# Engineering a minibinder against a halobacterial ASCH domain protein

The target was an ASCH domain-containing protein from Halobacteria, possibly represented here by a single domain. Its binding site spanned helices, strands and loops, with many acidic side chains surrounding aromatic and aliphatic patches.

Target sequence: MTPSVDEFWSAFLDGVPDESAPDGYDNVFSFGDSPELADELGALVVAGEKTATAEARWTFEAEGERAPAPGDYSVVLDGSGDPLCVVETVEVRVVPFDEVDEAFARDEGEGYESVEEWREDHWQYFSRTLSAHDRSPTERMPVVCERFRVVYDGH

Starting 68-residue binder: GYRAGIMGQFIWQVLQAKNREELEQVFEDTLELKEKNYAGAKNAISLEKLLEEEQKLIDKVDEELKKQ

The predicted pose of the binder on its target:
């Protein structure tokens, strides 16, 4: 039996001192654009290997959603839509696509051997996701580069 | 990797749709999940706004399918 997002959040709060407890989760999301990616990337996050993620600022704008901010708490879902972990956003930078650097690509924890490999993969991803909003990736497009830490993994 | 917004998490299913009926079914099939999982977040958009944005996306993709 899998908990709801609210039940999962409550279980996280049970282990947090009252004076330190956030008053609610800011976001709910999954990684990638498919159930398979959500499972794969989510597992890397829970394992402590993936500590960063990127998204086009244009996607947040097109969907009417706020970009993440430091101090946000998010419930991350797996590929089945079930809660997987709680993460806290620790840093957000907006940089042009061609200025995403080697350190960030490494922190993504997805096994990129170079930032060029990261760029090839993300160009393909952004080509898919931006097409729904009549956009295509460009070298200068603004990318929201987020770093986070896992604060609860269900145990 | 990439962080999908509430609509972006279903983009792949939207892109698989072959006609308007299938496209509308994706949004109907995922509505309960969106209501249960996303509405509690402090930054969640309202259900009314979500349905409005989904309708815009449905209309846009349906128009593109008609060009085929």
């Amino acid at each position: 039996m899998t908990p709801s997002v609210d039940e999962f959040w409550s279980a996280f709060l049970d282990g947090v001192p009252d004076e330190s407890a956030p008053d609610g989760y800011d976001n709910v999301f999954s990684f990638g654009d498919s159930p398979e990616l959500a499972d794969e990337l989510g597992a890397l996050v829970v394992a402590g290997e993936k500590t960063a993620t990127a998204e086009a600022r244009w996607t947040f704008e097109a969907e009417g959603e706020r970009a993440p901010a430091p101090g946000d708490y998010s419930v991350v879902l797996d590929g089945s839509g079930d809660p997987l972990c709680v993460v806290e956003t620790v840093e957000v930078r907006v940089v042009p696509f061609d200025e995403v650097d080697e350190a960030f690509a490494r922190d993504e924890g997805e096994g990129y051997e170079s930032v060029e490999e990261w760029r090839e993969d993300h160009w393909q991803y952004f080509s898919r996701t931006l097409s729904a909003h009549d956009r295509s990736p460009t070298e200068r497009m603004p990318v929201v580069c987020e770093r986070f830490r896992v604060v609860y993994d269900g145990h | 990797g990439y962080r999908a917004g509430i609509m972006g998490q279903f983009i792949w299913q939207v892109l698989q749709a072959k006609n308007r009926e299938e496209l509308e079914q994706v949004f109907e099939d995922t509505l309960e999940l969106k209501e249960k999982n996303y509405a509690g977040a402090k930054n969640a958009i309202s259900l009314e706004k979500l349905l409005e944005e989904e309708q815009k996306l449905i209309d846009k993709v349906d128009e593109e399918l008609k060009k085929q």

All structures and changes in binding were predicted by computation, and none was confirmed by measurement. Each trial modified the best design so far, called the parent sequence, and substitutions were carried forward only where stated.

## Trial 1: p.Ala4Ser

Binder Ala4, in the N-terminal loop, shared a backbone hydrogen bond with target Ser30. Predicted affinity after p.Ala4Ser was essentially unchanged. Serine kept that bond and added one to the backbone of target Gly32, perhaps only repaying the cost of removing water from its hydroxyl.

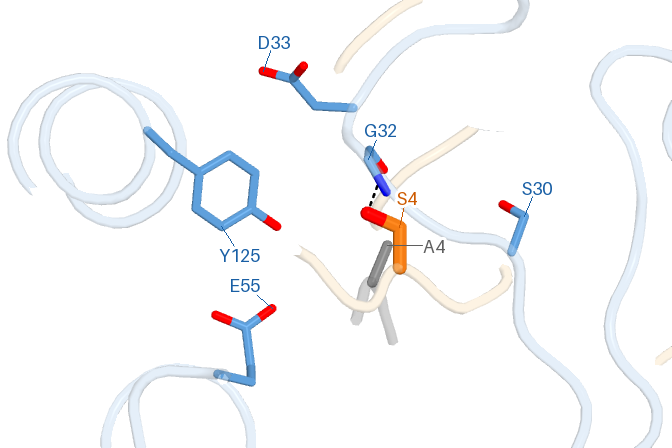
Binder p.Ala4Ser (old side chain gray, new orange) with target Ser30, Gly32 and Asp33 (blue). Each close-up shows one of several predicted models, with close polar atoms joined by dashes; only those that persist from model to model count as bonds in the text.

## Trial 2: p.Tyr38Val and p.Asn43Ser

Binder Tyr38, in helix 2, grazed target Val28, while loop residue Asn43 hydrogen-bonded to target Asp26, Asn27 and Arg66. With both substitutions, the complex was predicted to form far less readily. No reliable binding arrangement emerged. Serine may have been too short to maintain the polar network, but neither change was isolated.

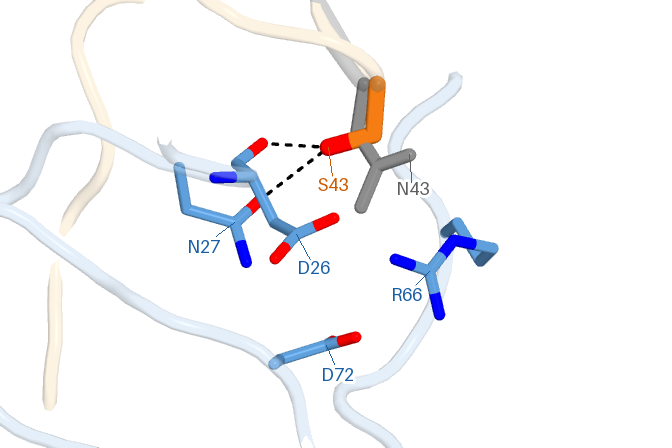
Binder p.Asn43Ser with target Asp26, Asn27, Arg66 and Asp72.

## Trial 3: p.Glu53Leu

Binder Glu53, in helix 3, made only marginal contact with target Ala62. With p.Glu53Leu in place, the binder was predicted to outperform the parent sequence by a wide margin. Leucine packed against target Glu63 and His133, probably replacing repulsion between carboxylates with useful nonpolar contact. The substitution was carried forward.

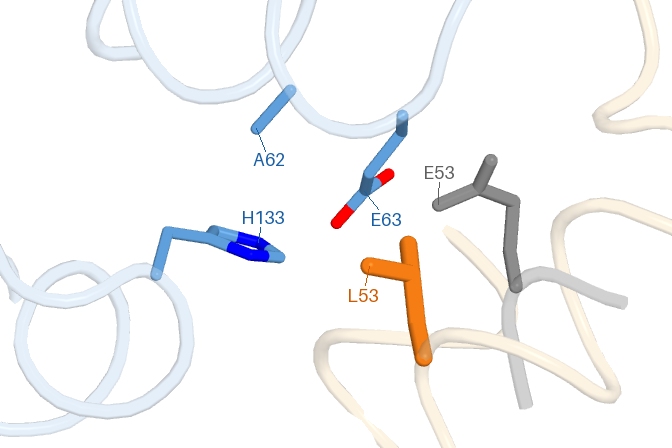
Binder p.Glu53Leu with target Ala62, Glu63 and His133.

## Trial 4: p.Asn37Ala

Binder Asn37, in helix 2, touched target Val5 and Leu77 and hydrogen-bonded to the Gly81 backbone. Substituting alanine loosened the predicted grip. Alanine merely brushed target Val28, and binder Tyr38 lost contact with target Leu77, suggesting that the amide had helped seat this helix.

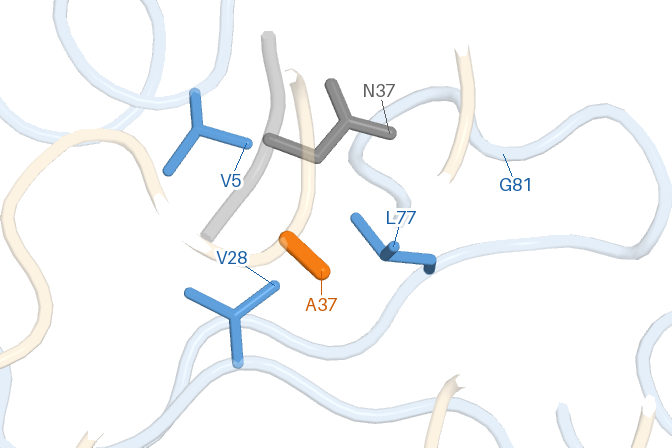
Binder p.Asn37Ala with target Val5, Val28, Leu77 and Gly81.

## Trial 5: p.Gly5Ala

Binder Gly5, in the N-terminal loop, lightly touched target Val28 and Phe29. Predicted binding went down with p.Gly5Ala. Alanine added only a glancing contact with target Glu65, while binder Arg3 lost its backbone bond to target Ala54. The loop may have needed glycine's conformational freedom.

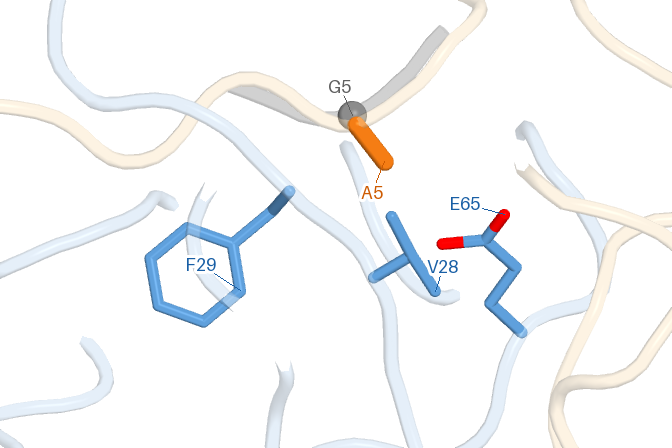
Binder p.Gly5Ala with target Val28, Phe29 and Glu65.

## Trial 6: p.Ala4Ser and p.Lys42Arg

Binder Ala4 contacted target Ser30 and Asp33, and loop residue Lys42 formed salt bridges with target Asp23 and Asp26. The predicted affinity conferred by the pair trailed that of the parent sequence. Serine again bonded to target Gly32, while arginine kept only the Asp26 bridge. Because serine had been neutral, arginine was the likelier cause, although that earlier test used a different parent sequence.

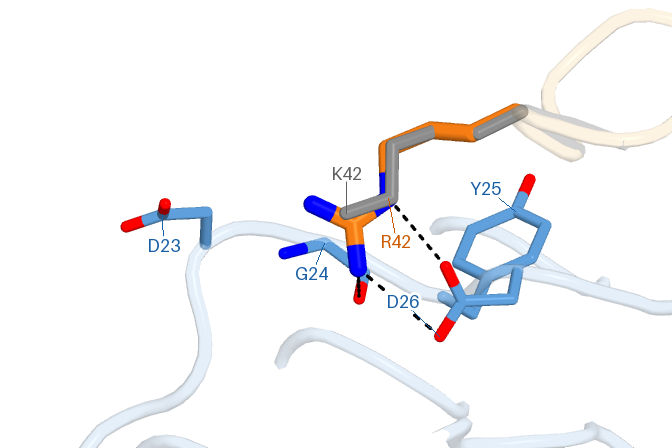
Binder p.Lys42Arg with target Asp23, Gly24, Tyr25 and Asp26.

## Trial 7: p.Tyr2Leu and p.Arg3Ile

Binder Tyr2 lay against target His122 and Tyr125 and hydrogen-bonded to Asp121. Binder Arg3 touched target Phe29, Thr53 and Phe60 and formed a salt bridge with Glu146. Predicted affinity after both substitutions was reduced. Leucine reached target Tyr125 and Phe126, and isoleucine retained Phe29 and Thr53, but this packing apparently could not replace the lost polar interactions.

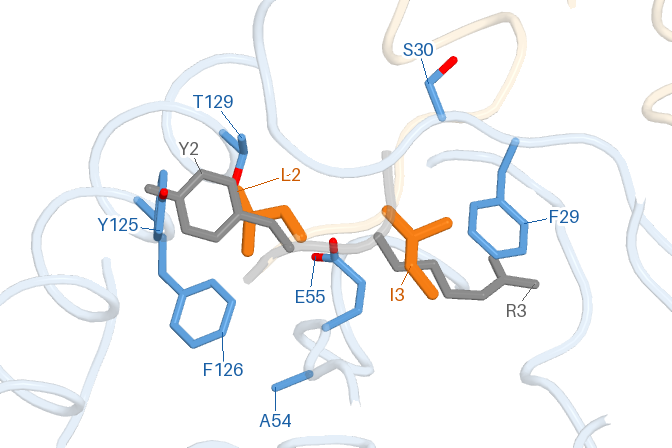
Binder p.Tyr2Leu and p.Arg3Ile with target Phe29, Glu55, Tyr125 and Phe126.

## Trial 8: p.Ile45Pro

Binder loop residue Ile45 rested against target Glu63 and Glu65, its backbone hydrogen-bonding to the latter. After p.Ile45Pro, the complex was expected to form less readily. Of these contacts, only packing against Glu65 survived. Proline lacks a backbone amide hydrogen, which probably explained the missing bond.

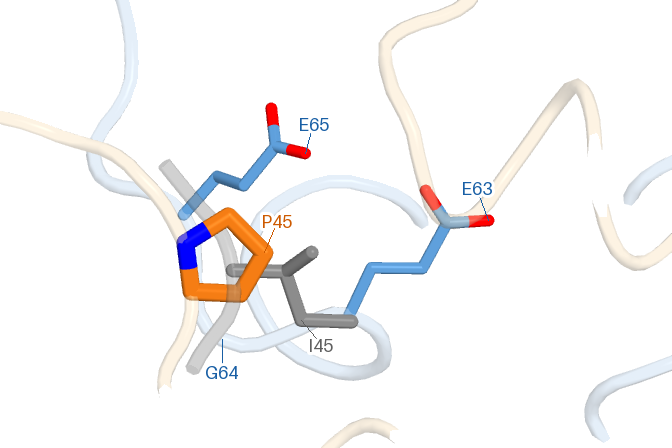
Binder p.Ile45Pro with target Glu63, Gly64 and Glu65.

## Trial 9: p.Ala4Ile and p.Met7Glu

Binder Ala4 adjoined target Ser30 and Asp33, while Met7, in binder helix 1, touched target Glu63. With both substitutions in place, the modelled binder greatly underperformed the parent sequence. It shifted position and lost N-terminal backbone bonds; isoleucine only skimmed target Glu63 and Glu65, and glutamate found no steady partner. Crowding at position 4, repulsion at position 7, or both could have been responsible.

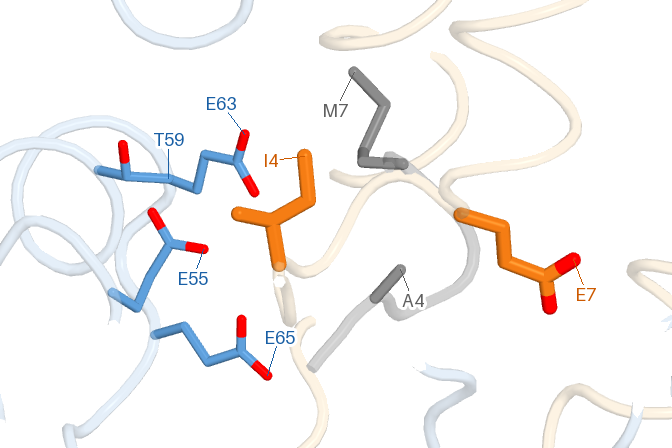
Binder p.Ala4Ile and p.Met7Glu with target Glu63 and Glu65, the old binder superimposed on the new pose.

## Trial 10: p.Arg3Glu and p.Asn43Gln

Binder Arg3 paired with target Glu146, and binder Asn43 contacted target Asp26 and Arg66. The two substitutions greatly loosened the predicted grip, and the binder could not be placed with confidence. Charge reversal near Glu146 was a plausible cause, though the longer amide at position 43 might also have contributed.

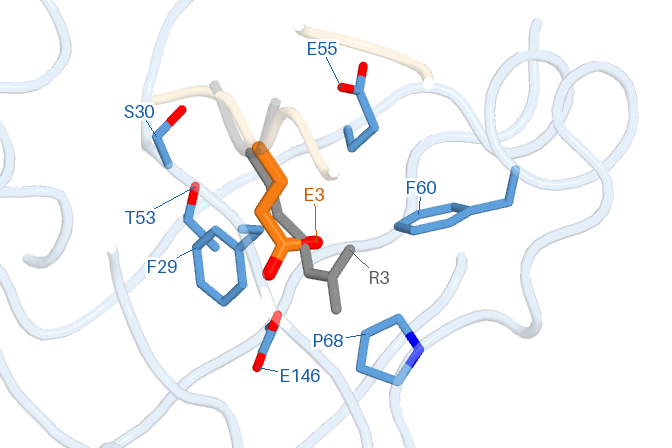
Binder p.Arg3Glu with target Phe29, Thr53, Phe60 and Glu146.

## Trial 11: p.Lys60His

Binder Lys60, in helix 3, formed a salt bridge with target Asp134 and a hydrogen bond to the Ser131 backbone. Computed binding went down with p.Lys60His. Histidine made no lasting contact, presumably because it was shorter and mostly uncharged.

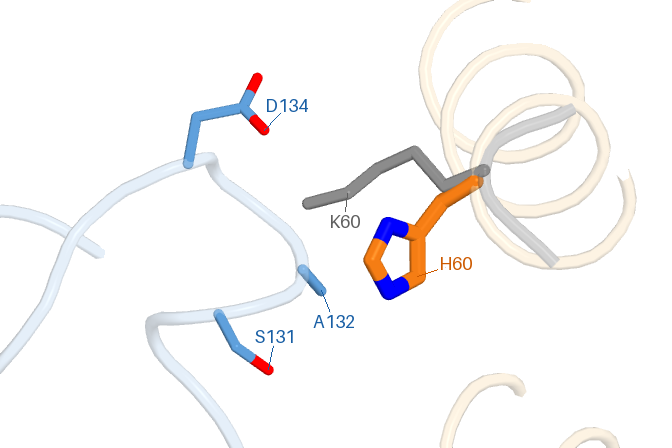
Binder p.Lys60His with target Ser131, Ala132 and Asp134.

## Trial 12: p.Tyr2Val

Binder Tyr2 touched target Gly32, Leu37, Asp121, His122 and Tyr125. The predicted affinity conferred by p.Tyr2Val roughly equalled that of the parent sequence. Valine preserved the backbone bond to target Gly32 and packed against Tyr125 and Phe126. Tyrosine was retained, but its ring appeared dispensable, hinting that losing binder Arg3 had mattered more in trial 7.

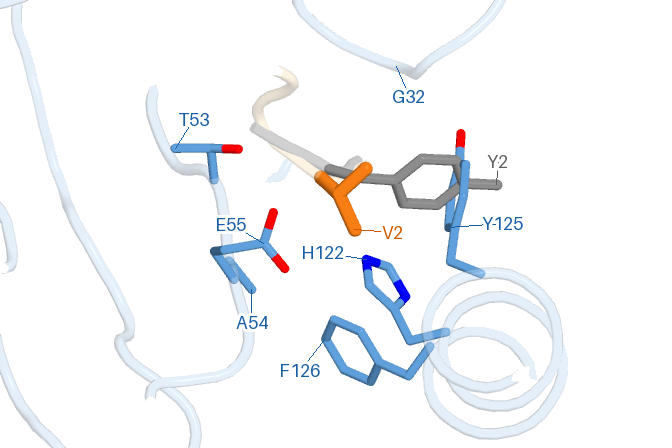
Binder p.Tyr2Val with target Gly32, His122, Tyr125 and Phe126.

## Trial 13: p.Gly1Met and p.Trp12Thr

The backbone of binder Gly1 bonded to target Thr53, Ala54, Glu108, Glu110 and His122. Binder Trp12, in helix 1, covered target Asp33, Ser34 and Pro35. Predicted affinity after both substitutions was sharply reduced. Methionine touched target Leu41 and Tyr125 but lost the Ala54 and His122 bonds, while threonine scarcely reached Asp33. Either a crowded terminus or the missing aromatic surface could have accounted for this.

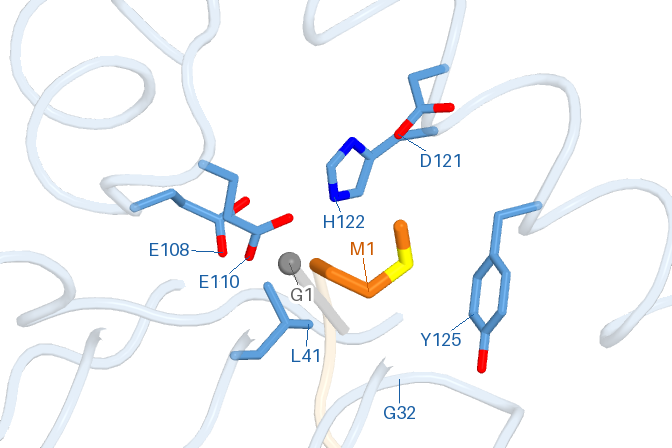
Binder p.Gly1Met with target Leu41, Glu108, Glu110, His122 and Tyr125.

## Trial 14: p.Gln9Arg and p.Asn37Ala

Binder Gln9, in helix 1, hydrogen-bonded to target Ser30, and binder Asn37 to target Gly81. With both substitutions, the complex was predicted to form more readily. Arginine bonded to the backbones of target Asp33, Asp78 and Gly79, whereas alanine made only faint contacts. Since p.Asn37Ala alone had been unfavorable in the same parent sequence, the gain probably came from arginine's reach and multiple hydrogen-bond donors. Both substitutions were carried forward.

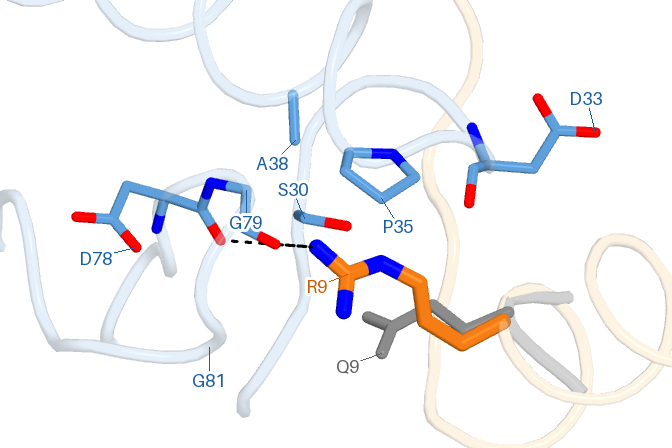
Binder p.Gln9Arg with target Ser30, Asp33, Asp78 and Gly79.

## Trial 15: p.Arg3Glu and p.Lys42Trp

Salt bridges joined binder Arg3 to target Glu146, and binder Lys42 to target Asp23 and Asp26. With both residues replaced, the binder was predicted to fall far short of the parent sequence. No dependable model of the complex resulted. Removing two positive charges and adding a negative one probably undermined attraction to this acidic site.

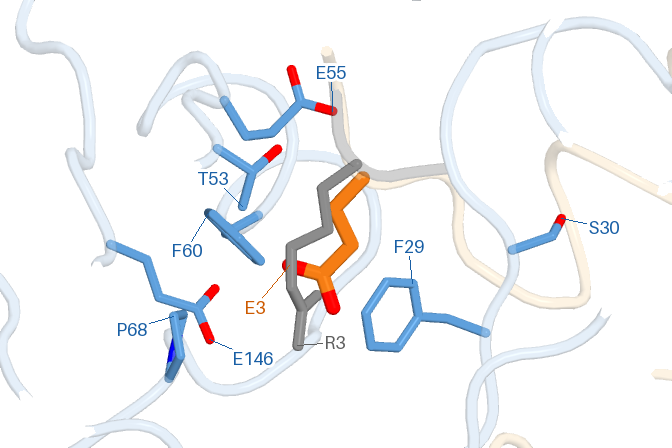
Binder p.Arg3Glu with target Phe29, Phe60, Pro68 and Glu146.

## Trial 16: p.Lys36Arg

Binder Lys36, in helix 2, had no persistent target contact. Substituting arginine loosened the modelled grip. The new side chain just brushed target Gly81, and the contacts did not explain the decline.

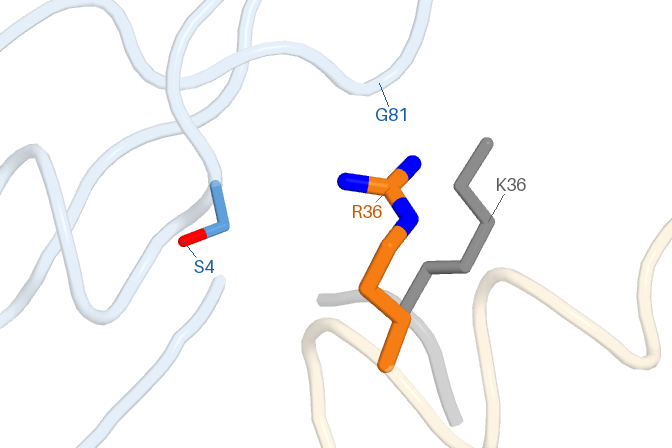
Binder p.Lys36Arg with target Ser4 and Gly81.

## Trial 17: p.Gln25Lys and p.Lys36Arg

Neither Gln25 nor Lys36, both in binder helix 2, touched the target consistently. Predicted binding went up with the paired substitutions. Arginine now formed a salt bridge with target Asp82 and bonded to the Gly81 backbone, while binder Lys25 had no steady partner. Given trial 16, Lys25 apparently helped indirectly, perhaps through overall charge or helix positioning, although it was never tested alone. Both substitutions were carried forward.

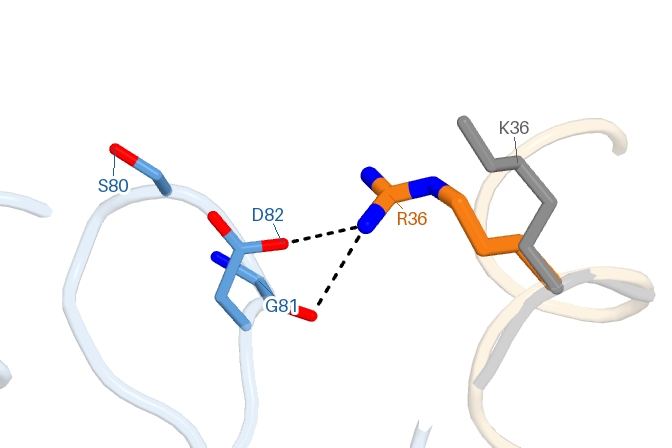
Binder p.Lys36Arg with target Ser80, Gly81 and Asp82.

## Trial 18: p.Ile11Trp

Binder Ile11, in helix 1, sat against target Thr129 and Ala132. The computed affinity conferred by p.Ile11Trp trailed that of the parent sequence. Tryptophan kept these contacts and added packing and a hydrogen bond at target Arg128, but binder Tyr2 lost packing against target Asp33 and Asp121. The bulky ring may have displaced the N-terminal loop.

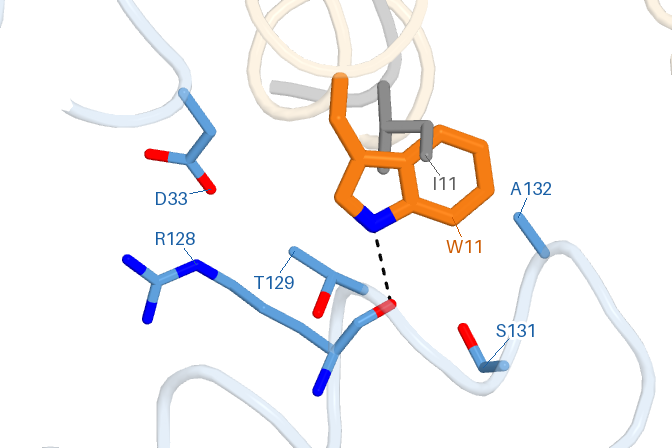
Binder p.Ile11Trp with target Arg128, Thr129 and Ala132.

## Trial 19: p.Ala41Val

Binder loop residue Ala41 nestled against target Tyr25 and Asn27. Predicted affinity after p.Ala41Val was greatly reduced. Valine additionally touched target Val28, but contacts made by binder Tyr2 and Arg3 were rearranged. A branched side chain in this close fit may have disturbed the seating of the whole binder.

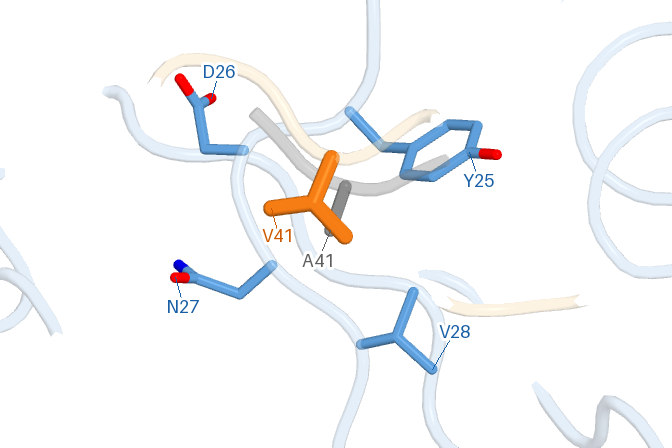
Binder p.Ala41Val with target Tyr25, Asp26, Asn27 and Val28.

## The final design and the target's preferences

The best design came from trial 17 and carried p.Gln9Arg, p.Gln25Lys, p.Lys36Arg, p.Asn37Ala and p.Glu53Leu. It was predicted to bind far better than the starting binder, with a confidently modelled interface.

Final sequence: GYRAGIMGRFIWQVLQAKNREELEKVFEDTLELKERAYAGAKNAISLEKLLELEQKLIDKVDEELKKQ

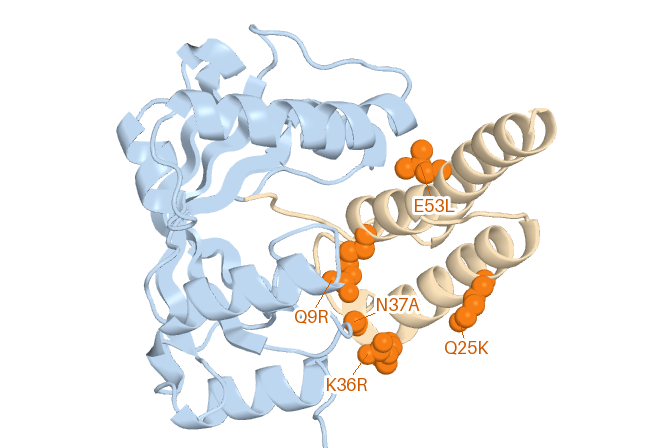
The final complex, with the target pale blue, the binder pale orange and the substituted side chains as orange spheres.

The predictions favored a binder anchored by two loops, at positions 1–4 and 41–45, that hydrogen-bonded to the target through their backbones. Small residues suited binder positions 1, 4, 5 and 41, position 2 accepted tyrosine or valine, and position 45 appeared to need its amide hydrogen. Binder Gly1, Arg3, Met7, Trp12, Tyr38, Lys42 and Asn43 all contributed contacts, but were replaced only in pairs, leaving their individual importance uncertain.

Long, positively charged side chains were favored at binder positions 3, 9, 42 and 60, facing target carboxylates or backbone carbonyls, while arginine at 36 was favored only alongside Lys25. Nonpolar leucine at 53 gave the largest predicted gain. The predictions argued against acidic residues facing target Glu63 or Glu146, proline at 45, removing the amide at 37 on its own, and extra bulk at snug positions such as 11 and 41, where new local contacts came with losses elsewhere.